# Fitting a nanobody to a helical face of prephenate dehydrogenase

This site on prephenate dehydrogenase from Gammaproteobacteria mixes two kinds of chemistry. Its helices expose leucines, valines and a tyrosine right beside lysines, arginines and glutamates. A binder has to cover the nonpolar surface while leaving each neighbouring charge either a partner or access to water.

The target sequence was: MNDTQRQTVLAHLRDSLKAAYQQALDADTRLDALASENLAQFESVLKTGSGFTVEAVRFKPYVEELGQDLVALEASEAFAADLEPLARKLALLLQTLARFKATA

The starting nanobody (VHH) was: QLQLVETGGGLVKPGGSLRLSCVVSGFSVGLYELAWVRQAPGKELEWVSSILSRIDATYYEDSVKGRFTISTDNAKNTLYLQMSSLKPEDTAVYYCARVEDDYDDPRGYKVHWGQGTQVTVSS

Co-folded model of the target and the binder:
């Protein structure tokens, strides 16, 4: 992968993370409302084994971890190897946010 | 020692502009989520805008979209809120805030506040 291709991938990931941040804040606001009405359980929003280091009852910490992963990917000497887990985690988070929005 | 100090508030006419600054010490603006929160007289706190500087991700509440811009300057360790097309409804004390994950807190996070700066939009 040449440098132009790497920068294109990084730009797309950054745009996806910006969208994920907005979606996570909206979702977390809904979770706060449900919790204040005793309508939500305090469980992690992603299962163990998701590939994330963080385990949180809100979505925003997962976006923060991916932000750190993106910065690390930008500096990586093993770009393709580091890209794969980041892309998988991002896809899972976005899928989970979309499912939450559809059912909450 | 963690400190957030807001400046740039004042009296401005409707349609005017102000830039709020929040100088941060004790941590880097580039590593944490930061926010502007306001309280109008007799009202509850309202989250206006936030930024996750690591990826330049931003969030705006609906009433300020297109009028306010949040940003950071890592070299000056400063958070900004550029406000334009100001309305009387924007009159409030504006607080700079750092948001941090805290699993001991029932909400899962805690907030470190500045002292606030007054913005008054009036003829």
């Amino acid at each position: 992968m040449n440098d132009t291709q790497r920068q294109t991938v990084l730009a797309h990931l950054r745009d996806s993370l910006k969208a994920a941040y907005q979606q996570a804040l909206d979702a977390d606001t809904r979770l706060d409302a449900l919790a204040s009405e005793n309508l939500a359980q305090f469980e992690s929003v992603l299962k163990t084994g998701s590939g994330f280091t963080v385990e949180a009852v809100r979505f925003k910490p997962y976006v923060e971890e991916l932000g750190q992963d993106l910065v690390a990917l930008e500096a990586s000497e093993a770009f393709a190897a580091d890209l794969e887990p980041l892309a998988r985690k991002l896809a899972l988070l976005l899928q989970t946010l979309a499912r939450f929005k559809a059912t909450a | 020692q963690l400190q957030l100090v807001e400046t740039g508030g004042g009296l401005v006419k409707p349609g005017g502009s102000l830039r709020l600054s929040c100088v941060v010490s004790g941590f880097s603006v580039g590593l944490y989520e930061l926010a502007w929160v306001r309280q109008a007289p007799g009202k509850e706190l309202e989250w206006v805008s936030s930024i996750l500087s690591r990826i330049d991700a931003t969030y705006y509440e609906d009433s300020v979209k297109g009028r306010f811009t949040i940003s950071t300057d890592n070299a000056k360790n400063t958070l900004y809120l550029q406000m334009s097309s100001l309305k009387p409804e924007d009159t409030a004390v504006y607080y700079c805030a750092r948001v941090e994950d805290d699993y001991d807190d029932p909400r899962g996070y805690k907030v470190h506040w500045g002292q606030g700066t007054q913005v008054t939009v009036s003829s």

Residues are numbered sequentially along each chain, without an antibody numbering scheme. All structures and binding outcomes described here are computer predictions, and none was measured.

In the starting model, the target's Tyr21 accepted or donated hydrogen bonds with the binder's Ser50 and Glu33, and Glu33 also formed a salt bridge with target Lys60. In the binder's second binding loop, CDR2, Leu52, Ile55, Ala57 and Tyr59 covered a patch that included target Leu17, Tyr21, Leu25 and Val63. CDR3 reached toward target Glu55, Ala56 and Pro61.

## Ile55→Pro + Val99→Ile

Ile55→Pro + Val99→Ile was predicted to impair binding severely. The binder's Ile55 had rested against target Leu17 and Gly67, whereas Val99 in CDR3 had no stable contact. The mutant could not be placed reliably on the target. Proline may have distorted CDR2 by restricting its backbone, but the mutations were not separated.

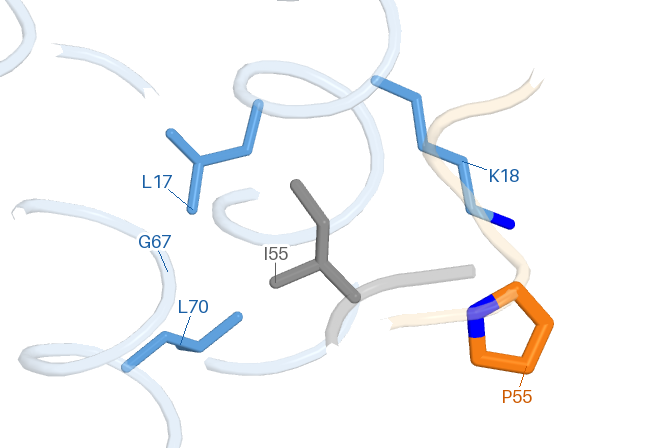
Ile55→Pro is overlaid on the earlier pose, with the old side chain gray, the new one orange, and target Leu17, Lys18, Gly67 and Leu70 blue. The close-ups each come from a single predicted structure, whose polar contacts are dashed; the description keeps to bonds found in a majority of the models.

## Glu33→Asp

With Glu33→Asp, predicted affinity fell sharply. This CDR1 glutamate had engaged both Tyr21 and Lys60 of the target, and no convincing complex emerged without it. Aspartate keeps the charge but is one methylene shorter, which suggests that the carboxylate needed the full reach of glutamate.

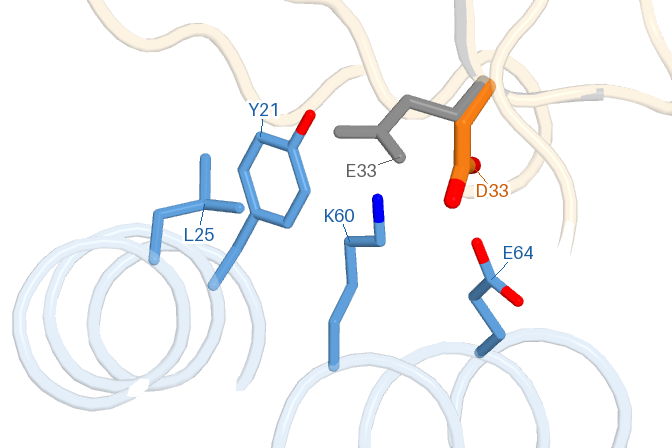
Glu33→Asp is overlaid on the earlier pose near target Tyr21, Lys60 and Glu64.

## Leu52→Trp

Leu52→Trp was predicted to improve binding. Tryptophan kept leucine's contacts with target Tyr21, Val63 and Glu64, extended to Leu17 and Gly67, and hydrogen-bonded to Glu64. An indole offers a broad nonpolar face and an NH donor, a plausible match for this mixed surface.

The binder also shifted, so that its Arg54 formed a salt bridge with target Glu64, while its Thr58 and Tyr103 lost their hydrogen bonds to the target. This became the best design so far, and Trp52 was carried forward.

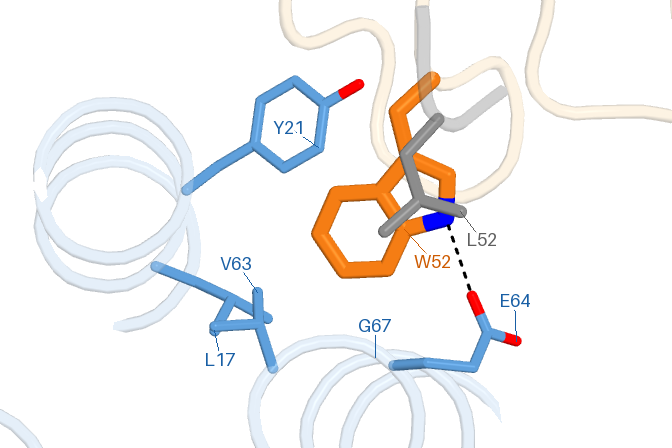
Leu52→Trp is shown with target Leu17, Tyr21, Val63, Glu64 and Gly67.

## Arg54→Tyr + Tyr109→Lys

The design with Arg54→Tyr + Tyr109→Lys was predicted to bind far more weakly, and its placement was uncertain. Tyrosine could not reproduce the salt bridge to target Glu64. In CDR3, Tyr109 had lain against target Arg58, Lys60 and Pro61, where a lysine might be repelled. Either mutation could have been responsible.

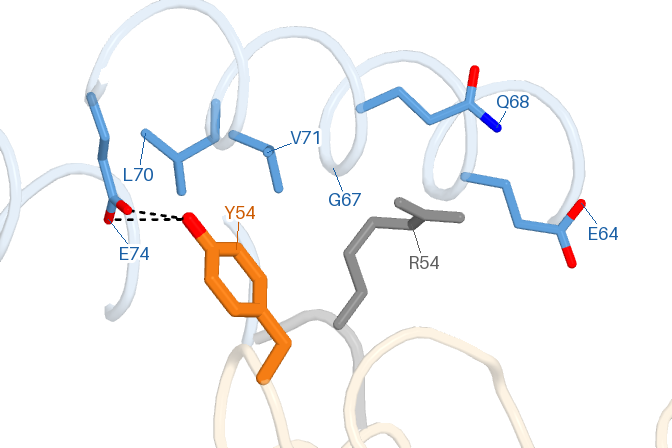
Arg54→Tyr is shown near target Glu64, Gly67, Gln68 and Val71.

## Ile55→Glu + Arg107→Glu

Ile55→Glu + Arg107→Glu was expected to reduce affinity greatly. The binder's Arg107, in CDR3, had sat against the like-charged target Arg58, so a charge reversal there was chemically reasonable. Ile55, however, had covered target Leu17 and Lys18, and burying a carboxylate against leucine is costly. That cost may have dominated, though there was no dependable pose to inspect.

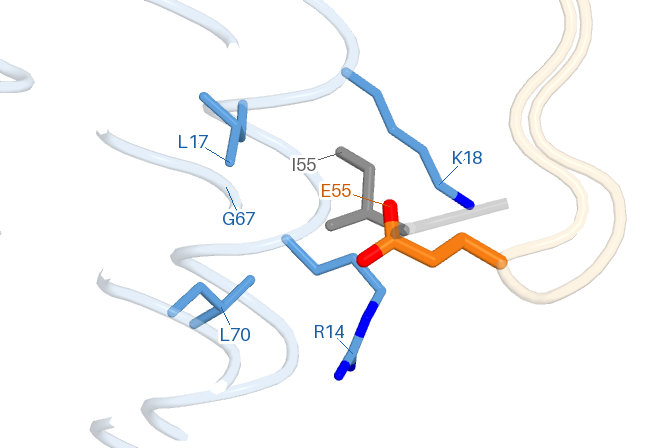
Ile55→Glu is overlaid on the earlier pose near target Arg14, Leu17 and Lys18.

## Arg54→Ser

Predicted affinity fell steeply with Arg54→Ser. Besides pairing with target Glu64, the arginine had stretched along Gly67, Gln68 and Val71. With serine, the model found no clear binding arrangement. In this Trp52 design, the binder apparently depended on arginine's charge, its length or both.

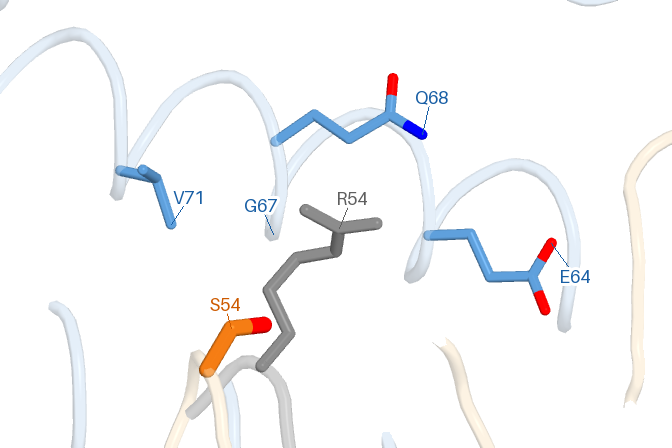
Arg54→Ser is shown with target Glu64, Gly67, Gln68 and Val71.

## Arg54→Phe + Asp56→Glu

Arg54→Phe + Asp56→Glu was predicted to impair binding heavily and gave no trustworthy complex. The binder's Asp56 had only grazed target Lys18, and glutamate preserved its charge. Losing the salt bridge to target Glu64 therefore seems the likelier cause, although the longer acid may have contributed.

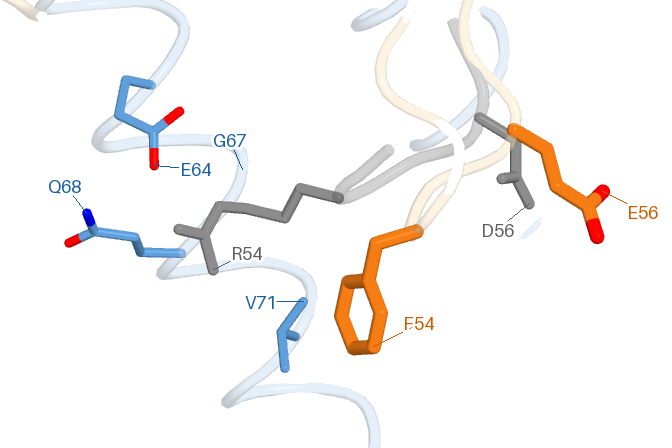
Arg54→Phe + Asp56→Glu is overlaid on the earlier pose near target Glu64, Gly67, Gln68 and Val71.

## Arg107→Tyr

With Arg107→Tyr, the binder was predicted to bind much more weakly. Tyrosine still lay against target Arg58, and it removed the close approach of like charges. The contacts do not explain this loss.

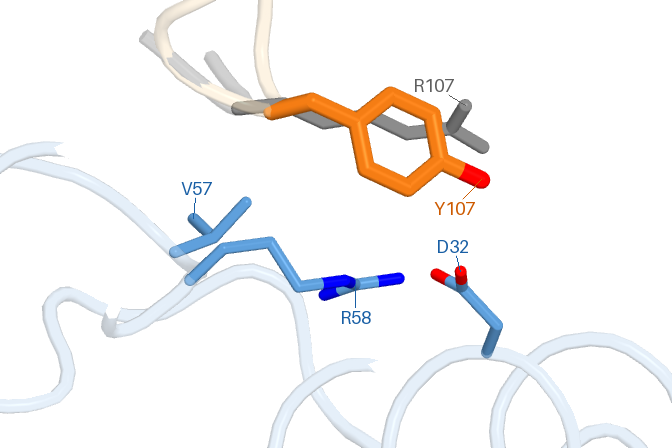
Arg107→Tyr is shown with target Asp32, Val57 and Arg58.

## Trp52→Val + Tyr59→Leu

Trp52→Val + Tyr59→Leu brought a large fall in predicted affinity. Trp52 had spanned the helices bearing target Tyr21 and Glu64, while Tyr59 had covered target Tyr21, Gln22 and Leu25 and hydrogen-bonded to Asp26. The mutant had no well-defined placement. Smaller aliphatic side chains offer less surface and no hydrogen bonds, but the share owed to each mutation is unknown.

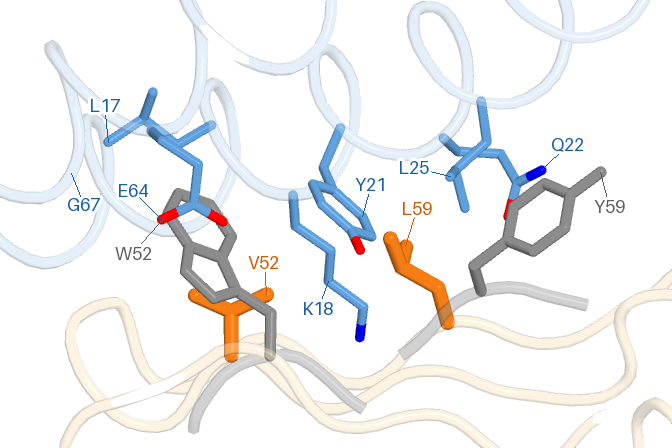
Trp52→Val + Tyr59→Leu is shown near target Leu17, Tyr21, Gln22, Leu25 and Glu64.

## Tyr59→Gly

Tyr59→Gly left predicted affinity essentially unchanged. Glycine only skimmed target Tyr21, Gln22 and Leu25, and the binder's Ser50 lost its hydrogen bond to Tyr21. Meanwhile, Trp47 of the binder's framework came against target Leu25, perhaps compensating for the missing ring. The best design so far kept Tyr59.

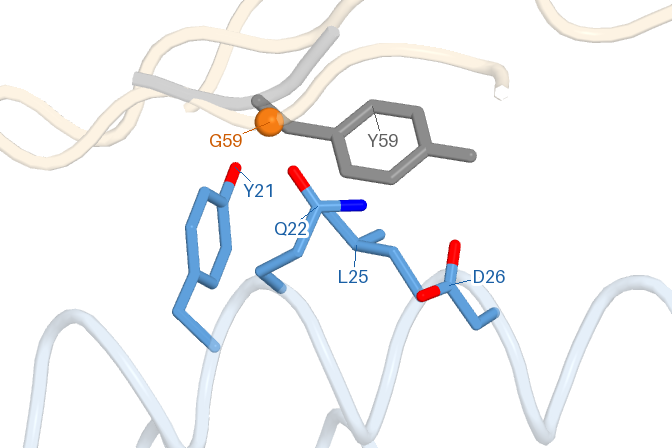
Tyr59→Gly is shown with target Tyr21, Gln22, Leu25 and Asp26.

## Ile55→Gln + Tyr109→Ile

Ile55→Gln + Tyr109→Ile was expected to reduce affinity drastically, and the binder could not be positioned with confidence. Glutamine brought a polar amide to the position facing target Leu17, and isoleucine replaced the ring that had met target Arg58, Lys60 and Pro61. A nonpolar residue at binder position 55 may be preferred, but each replacement there came with a second mutation.

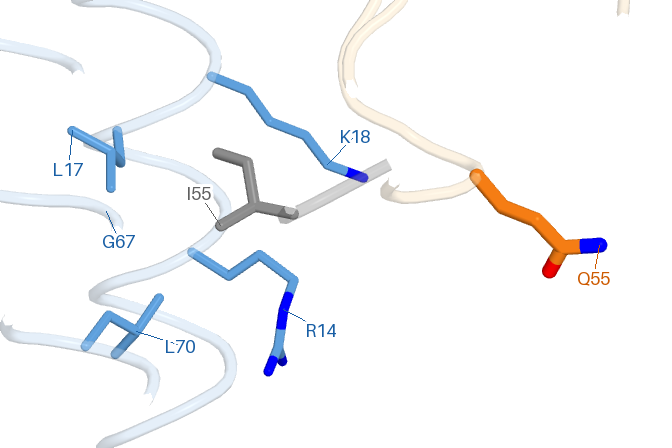
Ile55→Gln is overlaid on the earlier pose near target Arg14, Leu17 and Lys18.

## Tyr109→Trp

Tyr109→Trp was predicted to impair binding. Tryptophan kept the contact with target Pro61 but lost those with Arg58 and Lys60. The binder's Glu33 also stopped packing against target Lys60, and its Tyr103 left target Val54. The larger ring probably fitted this edge less well and disturbed its neighbours.

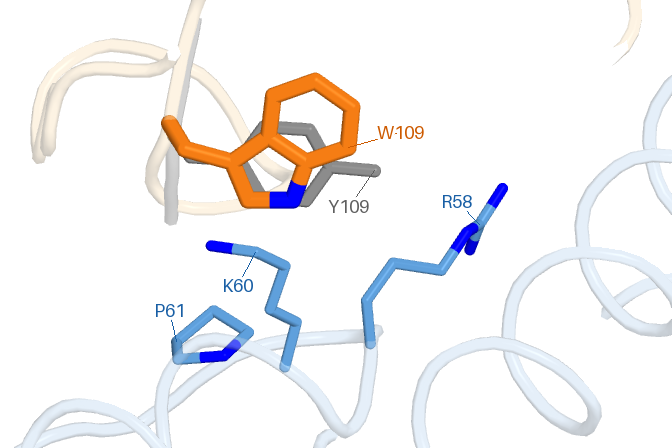
Tyr109→Trp is shown with target Arg58, Lys60 and Pro61.

## Tyr59→Met

Predicted affinity fell sharply with Tyr59→Met, and no reliable complex was obtained. Methionine lacks both the ring that had covered target Leu25 and the hydroxyl available to Asp26. Yet glycine lacked them too and was tolerated, so the lost contacts alone cannot account for the result.

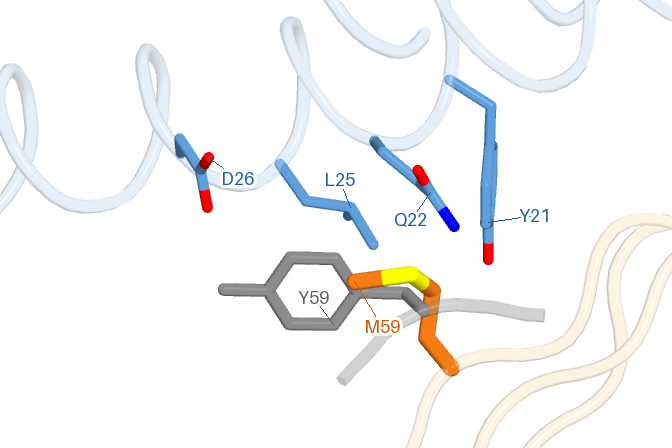
Tyr59→Met is shown with target Tyr21, Gln22, Leu25 and Asp26.

## Arg54→Leu

The Arg54→Leu design was predicted to bind far more weakly, with no settled pose. Leucine could in principle have packed against target Val71, but it could not pair with Glu64. Nonpolar bulk seemed a poor substitute for arginine beside Trp52.

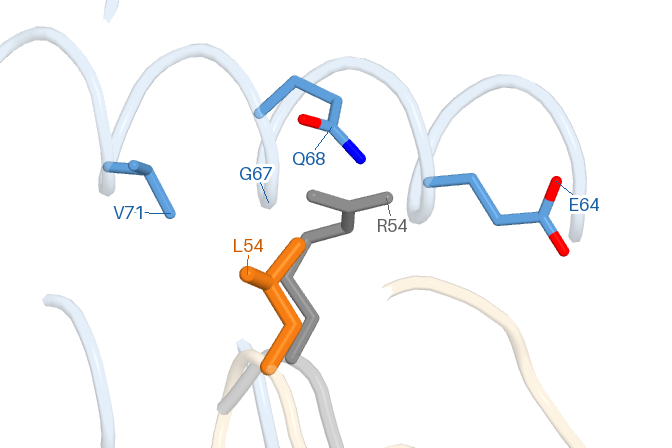
Arg54→Leu is shown with target Glu64, Gly67, Gln68 and Val71.

## Thr58→Leu + Asp101→Asn

Thr58→Leu + Asp101→Asn was expected to enhance affinity. At binder position 58, both residues only brushed target Tyr21 and Gln22. In CDR3, Asp101 had held a negative charge near target Glu64, whereas the similarly shaped but neutral asparagine lightly touched Glu64 and Gln68. The charges of binder Arg107 and target Arg58 were also no longer close.

Relief of repulsion is a reasonable explanation, although neither mutation was tested alone. Both were carried forward in the new best design so far.

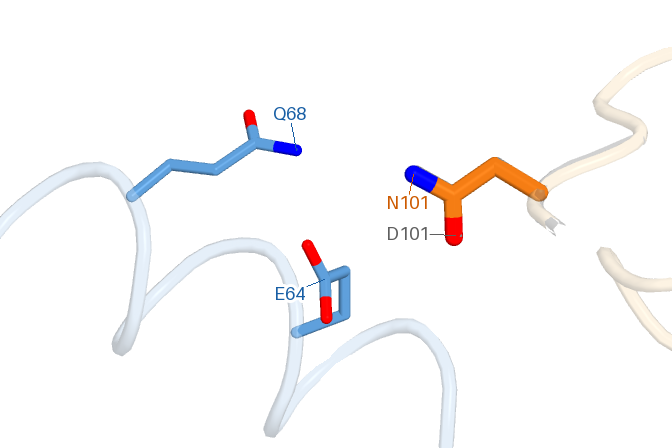
Asp101→Asn is shown with target Glu64 and Gln68.

## Arg54→Ser alongside Leu58 and Asn101

In this background, Arg54→Ser was again predicted to impair binding severely. Serine made no persistent contact where arginine had paired with target Glu64. The binder's Trp52 also lost its contact with target Leu17 and its hydrogen bond to Glu64, and Ile55 left target Lys18. Arginine thus appeared to help hold its CDR2 neighbours in place.

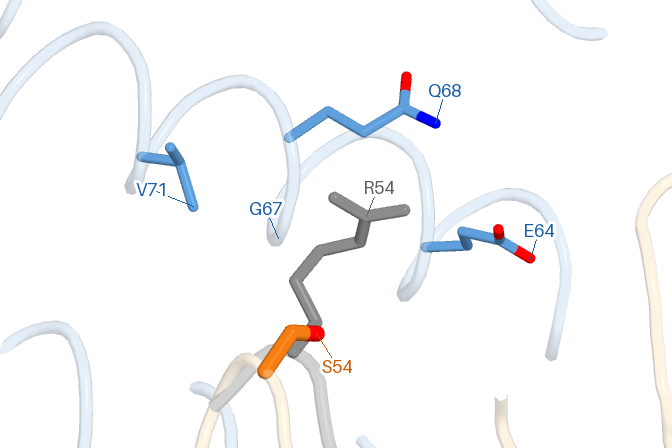
Arg54→Ser is shown beside target Glu64, Gly67, Gln68 and Val71.

## Arg54→Gln

Predicted affinity fell with Arg54→Gln, though less than with serine. Of arginine's contacts, glutamine retained only target Val71. Once more, the binder's Trp52 lost target Leu17 and Ile55 lost target Lys18. A fairly long neutral side chain seemed to replace only part of what arginine supplied.

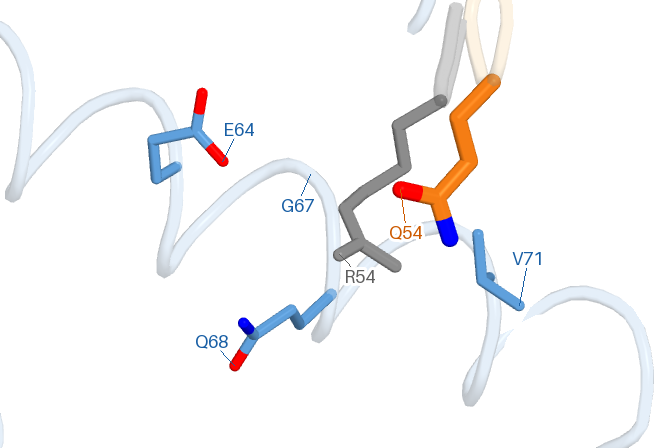
Arg54→Gln is shown with target Glu64, Gly67, Gln68 and Val71.

## Trp52→Leu + Arg54→Gln

Trp52→Leu + Arg54→Gln left predicted affinity about level with the best design so far and was not carried forward. Leucine covered only target Tyr21 and Glu64, and glutamine made merely glancing contacts. The backbone of binder Ile55 gained a hydrogen bond to target Arg14, while Tyr59 lost its bond to target Asp26. Since Gln54 had been costly beside tryptophan, the effects of positions 52 and 54 appeared to be coupled.

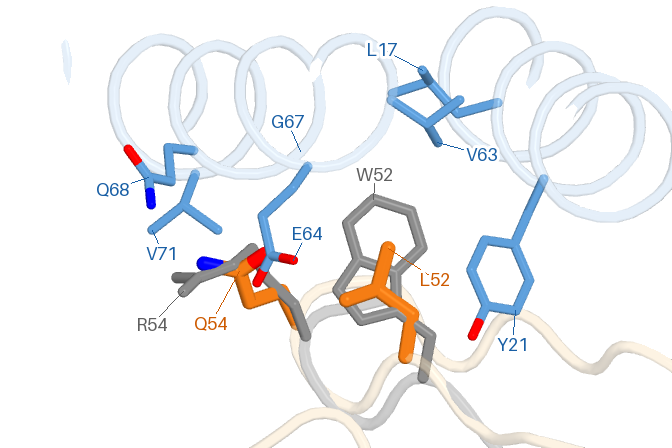
Trp52→Leu + Arg54→Gln is shown near target Tyr21, Glu64, Gln68 and Val71.

## Trp52→Leu + Arg54→Ser

With Trp52→Leu + Arg54→Ser, the binder was predicted to bind more tightly, and both mutations were kept. Leu52 lay against target Tyr21, Val63 and Glu64, and Ser54 against Gly67. The former hydrogen bond and salt bridge from these positions to Glu64 were gone, but the binder shifted. Its Leu31, in CDR1, now packed against target Gln68 and Val71 and made a backbone hydrogen bond to Gln68, while Ile55 and Tyr59 gave up some packing.

Ser54 had been strongly disfavored in an otherwise identical design with Trp52, so its effect depended on position 52. Glycine leaves a low spot on a helix, and shrinking both binder side chains may have let the loop settle over target Gly67 and brought CDR1 within reach.

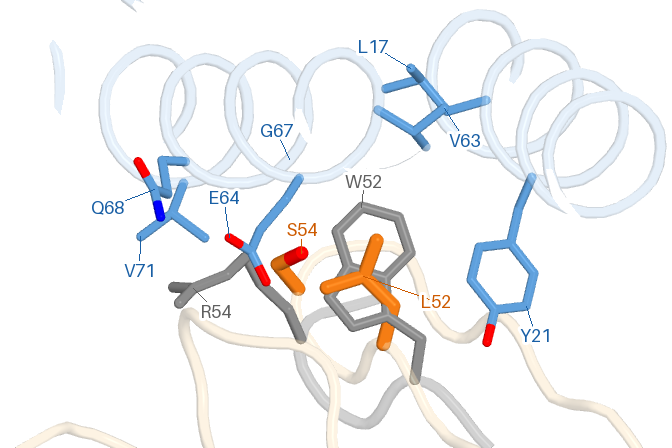
Trp52→Leu + Arg54→Ser is shown near target Tyr21, Val63, Glu64, Gly67 and Gln68.

## Arg54→Ser + Thr58→Leu + Asp101→Asn in the whole complex

That last design was the best overall and was predicted to bind far more tightly than the start, with a confidently modelled interface. Because position 52 had returned to leucine, its net mutations were Arg54→Ser + Thr58→Leu + Asp101→Asn.

Its sequence was: QLQLVETGGGLVKPGGSLRLSCVVSGFSVGLYELAWVRQAPGKELEWVSSILSSIDALYYEDSVKGRFTISTDNAKNTLYLQMSSLKPEDTAVYYCARVENDYDDPRGYKVHWGQGTQVTVSS

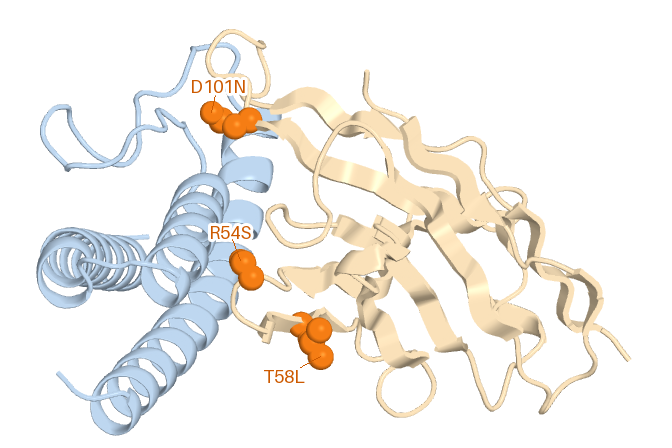
The final complex is shown with the target pale blue, the binder pale orange, and the side chains that differ from the start as orange spheres.

## What this target wants from a binder

The predictions favored an interface built around target Tyr21 and the helix running from Lys60 to Val71. At binder position 33, they favored glutamate, long enough to reach both Tyr21 and Lys60, over aspartate. They were also consistent with a nonpolar Ile55 over target Leu17 and a neutral Asn101, which ended up hydrogen-bonded to the backbone of target Glu55. The evidence for those two, and for Leu58, came only from paired mutations.

Binder positions 52 and 54 were best chosen together. Tryptophan at 52 favored arginine at 54, with both engaging target Glu64, but the smaller leucine and serine pair was predicted to do better still. The combination to avoid was Trp52 with any of the neutral residues tried at 54.

At the edges, the predictions favored arginine over tyrosine at binder position 107 and tyrosine over tryptophan at 109, both beside target Arg58. Position 59, facing target Leu25, accepted tyrosine or glycine but not methionine. Across this site, similar chemistry was no guarantee of similar predicted affinity, because a side chain's reach and its neighbours also seemed to matter.